One glutamate on the target stood out: arginines from the binder's CDR2 and CDR3 formed salt bridges with it, while an isoleucine from CDR1 leaned against it. The target was an anti-sigma factor antagonist from Amycolatopsis, and the binder was a nanobody.

The target sequence: MIEGPPARVNFALELTSTGAATVLKAIGEIDASVSGELRDRLAAAIEAGAPVLADLSEVTFCDSTGLTALIHAHRAAVAAGTRFVLVTKQRAVLRPISLLGLAEILEIHPDVEAARTALG

The starting nanobody: EVQLVESGGGLVQPGGSLRLSCAASGRTDRVIYSGWYRQAPGKGRELVAGISARLGLTGYADSVKGRFTISRDNAKNTLYLQMNSLRPEDTAVYYCAFLLRVDWDDELFNKQYWGQGTLVTVSS

Predicted starting complex, target first:
């Protein structure tokens, strides 16, 4: 049996589901090569109807395609009547969000526990 | 700091209507999302309707789509929920909530403020 190509060394995406929220954890670098997968996974989680937490606490780079995926998820969550929240303290994520004025749109918490408290 | 006071709850027959109001005072210039939540006896609190403040986008839980309308009057700092065609399963305590941006790189990047709730009972 032939295995597919190896996973990207600098990116991983893990999905877990709690009774209260769906958590999508991204690790490494978000760029055009992975932002489509991120977008699709967020959209599917939002369509399931539970609140969605994007844990970006271990994301070390996020380009414009990654930010577009997050904005798309926000819009989808609002339309679906559910919550979409980000978790990160990484300047690699926070700085582009701030520079593009997205802090006025996206909900951001410093860690998962703060996000869970806000989701209530 | 924001303080929220709900009003407009009460007893109503199935098929009736109510309009909930949420008067906000304090620093409302940093609100990024506002919404109505409800909590029925023995159940968790659920988001019913929300508005993304900057985008002006509204959305609703499937259970209330077409029957409830959320709106906001920025001049009065008041959030509304018009509830039409009410059903017994809409019986709950309704809470308004405002999500504010507080500190960008601190422990409190966003903070959700809650009202005390207003009871809506739909019963014949």
């Amino acid at each position: 049996m032939i295995e597919g190509p190896p996973a990207r060394v600098n990116f991983a995406l893990e999905l877990t589901s709690t009774g209260a929220a769906t958590v999508l954890k991204a690790i490494g670098e978000i760029d055009a090569s992975v932002s489509g997968e991120l977008r699709d996974r967020l959209a599917a989680a939002i369509e399931a109807g539970a609140p969605v937490l994007a844990d970006l606490s271990e994301v070390t780079f996020c380009d414009s395609t990654g930010l577009t995926a997050l904005i798309h998820a926000h819009r989808a969550a609002v339309a679906a009547g559910t919550r979409f929240v980000l978790v990160t303290k990484q300047r690699a994520v926070l700085r582009p969000i701030s520079l593009l004025g997205l802090a006025e749109i996206l909900e951001i918490h410093p860690d998962v526990e703060a996000a869970r408290t806000a989701l209530g | 700091e924001v303080q929220l006071v709900e009003s407009g709850g009460g007893l109503v027959q199935p098929g009736g209507s109510l309009r909930l109001s949420c008067a906000a005072s304090g620093r409302t210039d940093r609100v990024i999302y506002s919404g109505w939540y409800r909590q029925a006896p023995g159940k968790g609190r659920e988001l019913v309707a929300g508005i993304s403040a900057r985008l002006g986008l509204t959305g609703y839980a499937d259970s209330v789509k077409g029957r409830f309308t959320i709106s906001r009057d920025n001049a009065k700092n008041t959030l509304y929920l018009q509830m039409n065609s009410l059903r017994p399963e809409d019986t709950a305590v309704y809470y308004c909530a405002f999500l504010l941006r507080v500190d960008w790189d601190d422990e409190l990047f966003n903070k959700q403020y809650w009202g005390q709730g207003t009871l809506v009972t739909v019963s014949s």

That glutamate was Glu104, counting sequentially along each chain rather than by an antibody scheme. Every structure and binding effect here was computed, not measured.

## Round 1: Asn110Ile

We began with Asn110Ile in CDR3, where the asparagine lay against target Glu107 and hydrogen-bonded to the backbone of target Ile108. In terms of predicted binding, the change made the nanobody far inferior to the incumbent, our starting design. No reliable pose emerged, perhaps because an isoleucine side chain cannot supply that hydrogen bond.

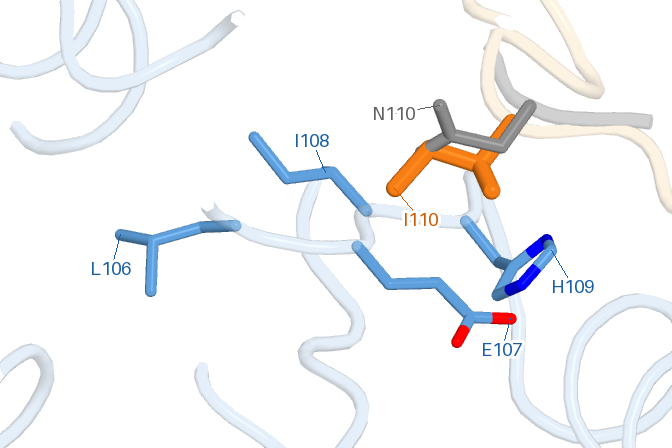
Asn110Ile overlaid on the earlier pose, with the old side chain gray, the new one orange, and target Leu106 through His109 blue. Only one of the repeated predictions is pictured each time, with dashes for its possible hydrogen bonds; a bond that most other predictions lack is treated as absent in the text.

## Round 2: Leu55Phe

Leu55Phe enlarged a CDR2 leucine that rested on target Ile105. The prediction: likely a much poorer binder than the incumbent. The variant could not be placed with confidence, which suggested that a rigid aromatic ring fitted this spot badly.

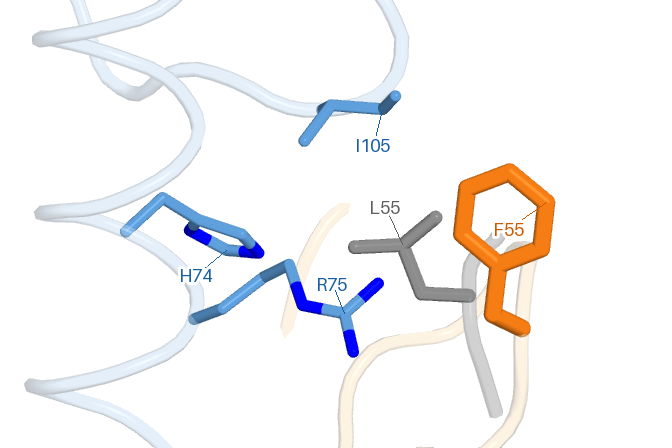
Leu55Phe beside target His74, Arg75 and Ile105.

## Round 3: Asn110Val

Asn110Val revisited the asparagine that met target Glu107 and Ile108. This variant was expected to show far weaker binding than the incumbent. Its pose was uncertain too. Valine is smaller than isoleucine but similarly branched and nonpolar, so size alone was probably not the problem.

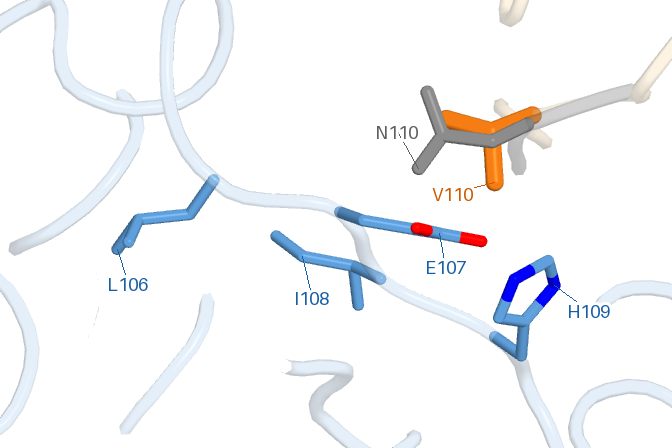
Asn110Val overlaid on the earlier pose, near target Glu107 and Ile108.

## Round 4: Leu55Ala

Leu55Ala trimmed the leucine touching target Ile105 to a methyl group. For this variant, the modelled affinity declined sharply. No dependable complex appeared. With both a larger and a smaller replacement failing, leucine seemed to offer a suitable reach and shape.

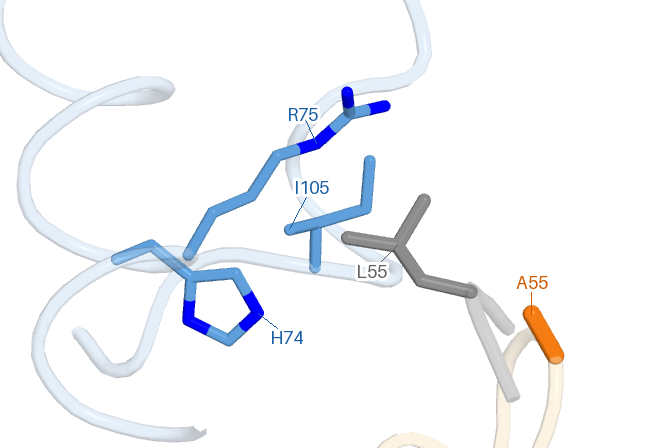
Leu55Ala beside target His74, Arg75 and Ile105.

## Round 5: Trp104Gln

Trp104Gln replaced a CDR3 tryptophan spread across target Leu94, Ile97, Ser98, Ala103 and Ile108. Given this change, the model expected essentially unaltered binding, and the incumbent stayed. The glutamine made no lasting contact with the target. Apparently the tryptophan contributed less than its broad footprint implied.

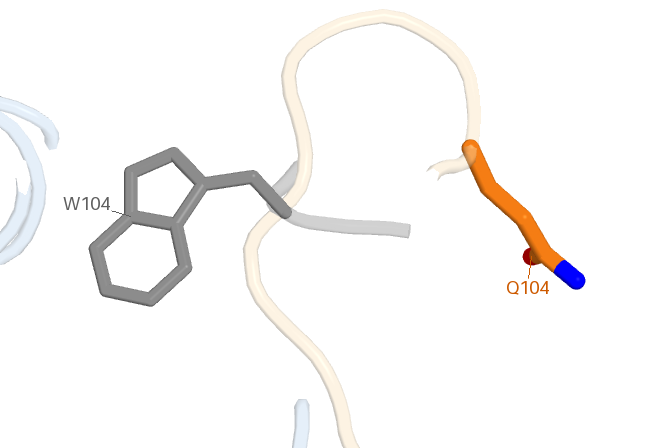
Trp104Gln, with the old binder overlaid on the new pose and no target residue near enough to draw.

## Round 6: Asp105Ile

Next came Asp105Ile, at a CDR3 aspartate with no persistent target contact. The predicted outcome for binding was a steep decline. The pose became unreliable, and the contacts did not explain why. The aspartate may have supported the loop's shape.

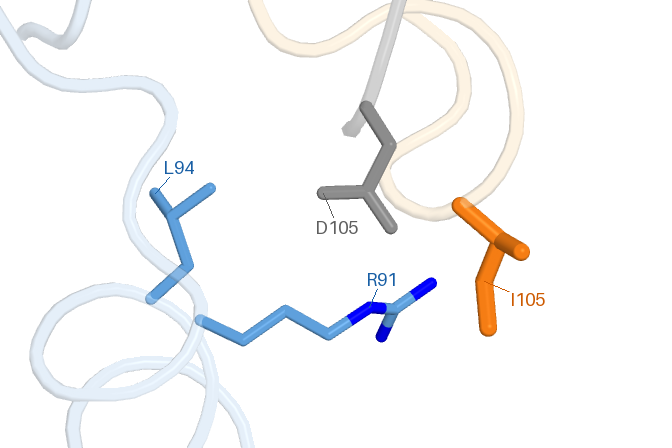
Asp105Ile overlaid on the earlier pose, near target Arg91 and Leu94.

## Round 7: Leu99Tyr

Leu99Tyr put an aromatic ring where a CDR3 leucine pressed against target Glu107. For binding the target, it was predicted to leave the nanobody far inferior to the incumbent. There was no trustworthy pose to inspect, but tyrosine was plausibly too bulky here.

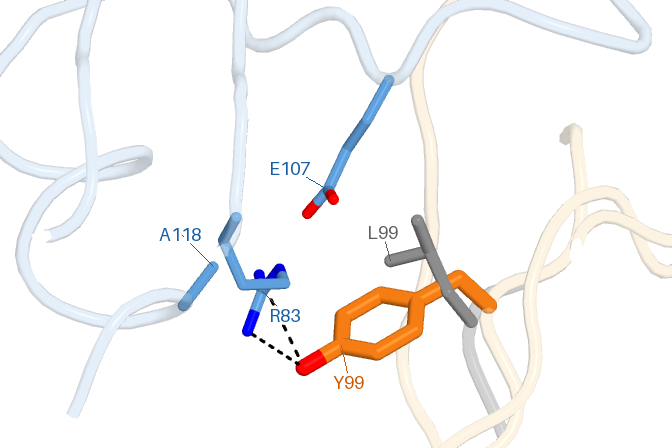
Leu99Tyr with target Arg83, Glu107 and Ala118.

## Round 8: Asn110Ser

Asn110Ser shortened the residue that touched target Glu107 and bonded to the Ile108 backbone. The computed verdict: likely a far better binder, and it became the incumbent.

Serine kept those contacts and added a backbone-to-backbone hydrogen bond with target Ile108, along with a bond from its own backbone to target His109. Binder Ile32 also gained contact with target Ile105. A small polar side chain probably let the backbones draw together while preserving the bond that isoleucine and valine could not make.

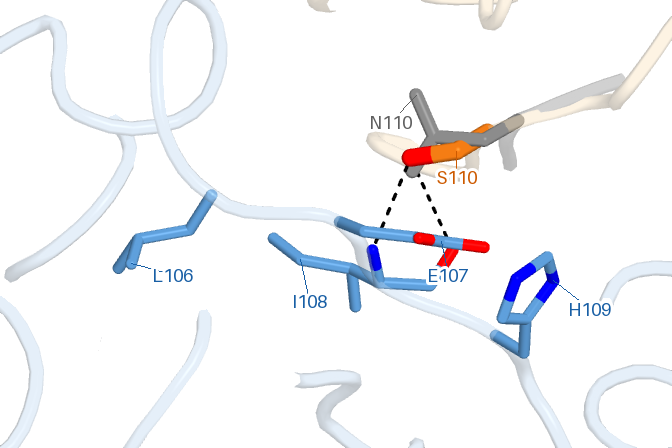
Asn110Ser with target Glu107, Ile108 and His109.

## Round 9: Gly59Val

With Ser110 carried forward, Gly59Val added a side chain where CDR2 only grazed target Val78, Ala79 and Gly81. The variant was predicted to bind much more weakly than the incumbent. It found no convincing pose, possibly because there was no room for a branched side chain.

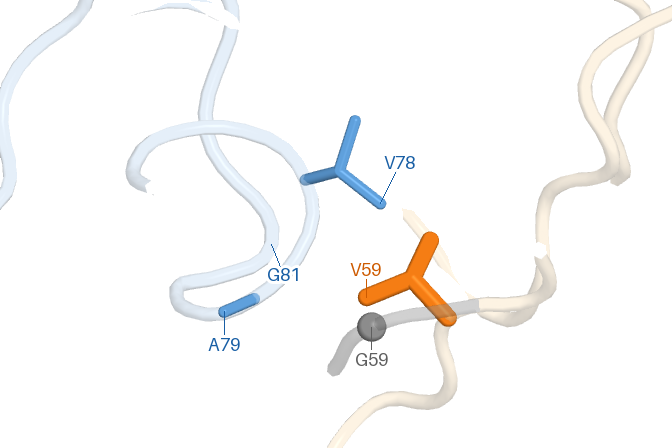
Gly59Val facing target Val78, Ala79 and Gly81.

## Round 10: Leu57Glu

Leu57Glu introduced a negative charge where a CDR2 leucine lay along target Arg75. The predicted affinity fell steeply. Despite the complementary charges, the complex could not be modelled confidently. Arginine also has a hydrocarbon stem, and covering it may have been the leucine's contribution.

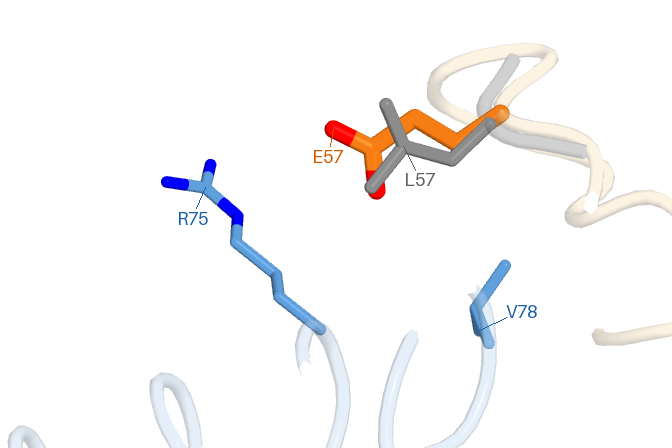
Leu57Glu beside target Arg75 and Val78.

## Round 11: Gly59Phe

Gly59Phe placed a ring at the glycine that skimmed target Val78, Ala79 and Gly81. Given this change, the model expected greatly diminished binding. The placement was again uncertain. As with valine, the likely cause was crowding, or the loss of a backbone shape that glycine allows.

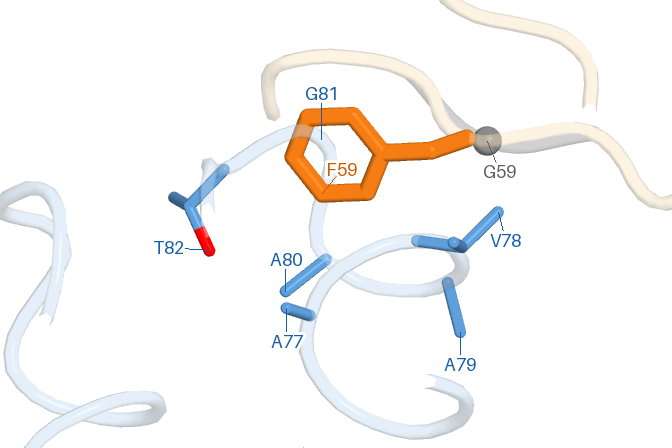
Gly59Phe overlaid on the earlier pose, with target Ala77 through Thr82.

## Round 12: Leu57His

The next change was Leu57His, at the leucine resting on target Arg75. The computed outcome was a large decline in binding. No credible pose resulted. Histidine, like glutamate, is more polar than leucine, which pointed to a preference for nonpolar packing here.

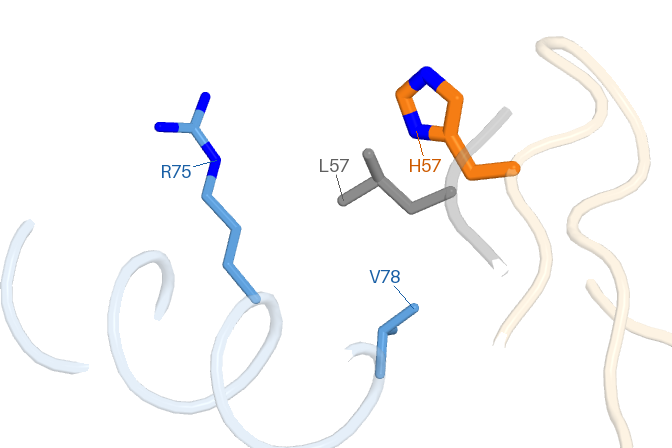
Leu57His beside target Arg75 and Val78.

## Round 13: Leu108Pro

Leu108Pro altered a CDR3 leucine in contact with target Leu94, Ser98 and Ala103. In terms of predicted binding, it made the nanobody superior to the incumbent, and it was kept alongside Ser110.

Proline held on to target Leu94 and Ala103 but gave up Ser98. The binder's own Glu107 and Phe109 gained packing against target Leu94, while Ser110 lost its bond to target His109. Proline restricts the backbone, so it may have steadied the loop in a useful shape.

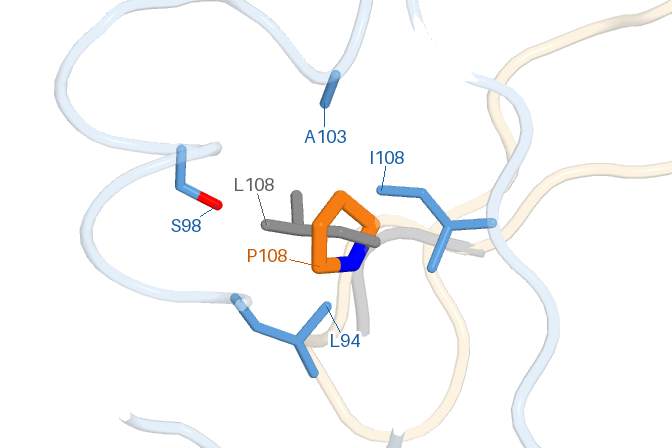
Leu108Pro with target Leu94, Ser98, Ala103 and Ile108.

## Round 14: Phe109Tyr

Phe109Tyr added a hydroxyl to the CDR3 ring nestled among target Leu94, Ile108, His109 and Pro110. The prediction: likely on par with the incumbent, so phenylalanine stayed. Tyrosine retained the packing and hydrogen-bonded to the backbone of target Thr88, and binder Ser110 regained its bond to target His109. The new bonds may merely have repaid the cost of shedding water.

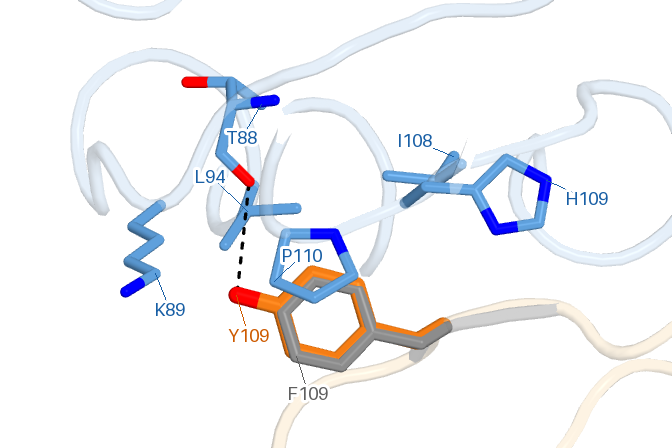
Phe109Tyr among target Thr88, Leu94, Ile108, His109 and Pro110.

## Round 15: Leu57Glu

Leu57Glu returned, again replacing the leucine on target Arg75, but now in the design carrying Pro108. The variant was expected to show weaker binding than the incumbent and was set aside.

This time the glutamate did form a salt bridge with target Arg75, and binder Ser110 bonded to target His109. However, binder Ser52 lost its hydrogen bond to target His74, and binder Leu55 came away from target Ile105. The charge pair apparently came at the expense of how the rest of CDR2 sat.

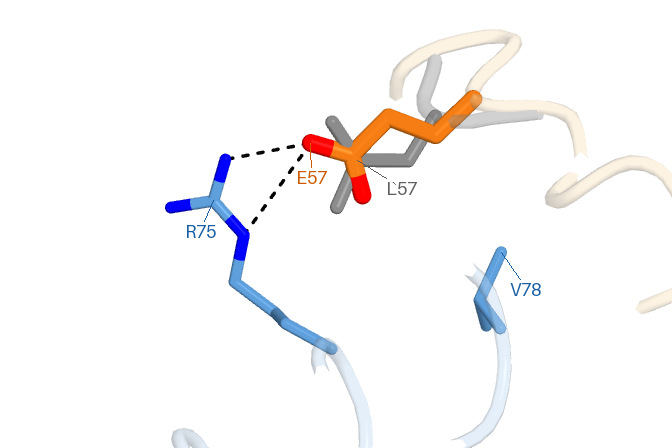
Leu57Glu with target Arg75 and Val78.

## Round 16: Leu99Val

Leu99Val shortened the CDR3 leucine that met target Glu107. For this variant, the predicted affinity improved, and it became the incumbent.

Valine still touched target Glu107. Binder Tyr33 gained packing against target Arg83, binder Gln112 hydrogen-bonded to the same arginine, and binder Ile32 reached target Leu106, although binder Leu47 lost target Gly81. Together with the tyrosine result, this suggested that less bulk let the neighbors settle closer.

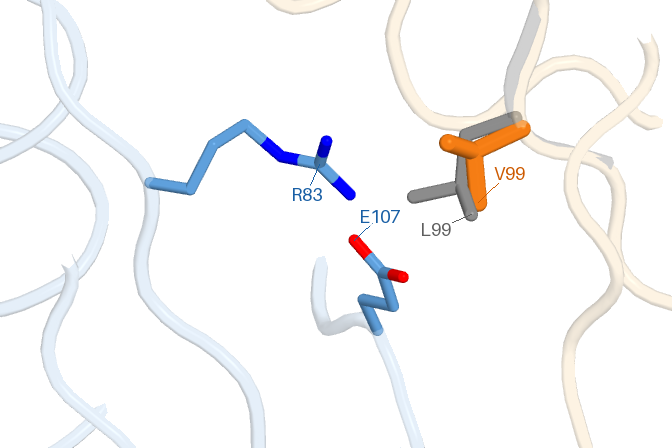
Leu99Val with target Arg83 and Glu107.

## What the predictions favored

The best design overall was Leu99Val+Leu108Pro+Asn110Ser, predicted to bind far better than the start, with a confidently modelled interface.

Its sequence: EVQLVESGGGLVQPGGSLRLSCAASGRTDRVIYSGWYRQAPGKGRELVAGISARLGLTGYADSVKGRFTISRDNAKNTLYLQMNSLRPEDTAVYYCAFVLRVDWDDEPFSKQYWGQGTLVTVSS

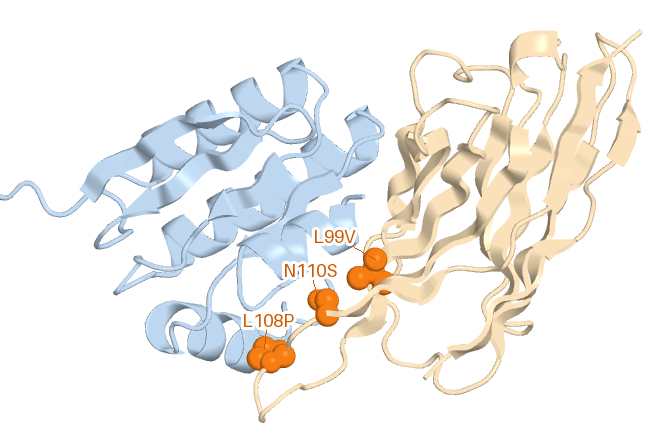
The final complex, with the target pale blue, the binder pale orange, and the Leu99Val+Leu108Pro+Asn110Ser side chains as orange spheres.

In CDR3, the predictions favored a small polar residue at 110 against the target's Ile108 backbone, a compact aliphatic one at 99 against target Glu107, and proline at 108 followed by an aromatic ring over target Leu94. In CDR2, they favored leucines at 55 and 57, against target Ile105 and Arg75, and glycine at 59.

Other contacts were never varied, so their importance remained an inference. Binder Arg54 and Arg101 paired with target Glu104, Ile32 covered the adjoining target loop, and Ser52 bonded to target His74. Binder Tyr33, Tyr37, Leu47 and Gln112 surrounded target Arg83, and binder Glu107 paired with target Arg91.

The binder tolerated glutamine at 104, but the predictions argued against added bulk at 59 or 99, resizing Leu55, polar replacements at 57, and branched hydrophobic residues at 105 or 110. On this target, they appeared to reward a close fit with compact side chains more than an extra polar contact for its own sake.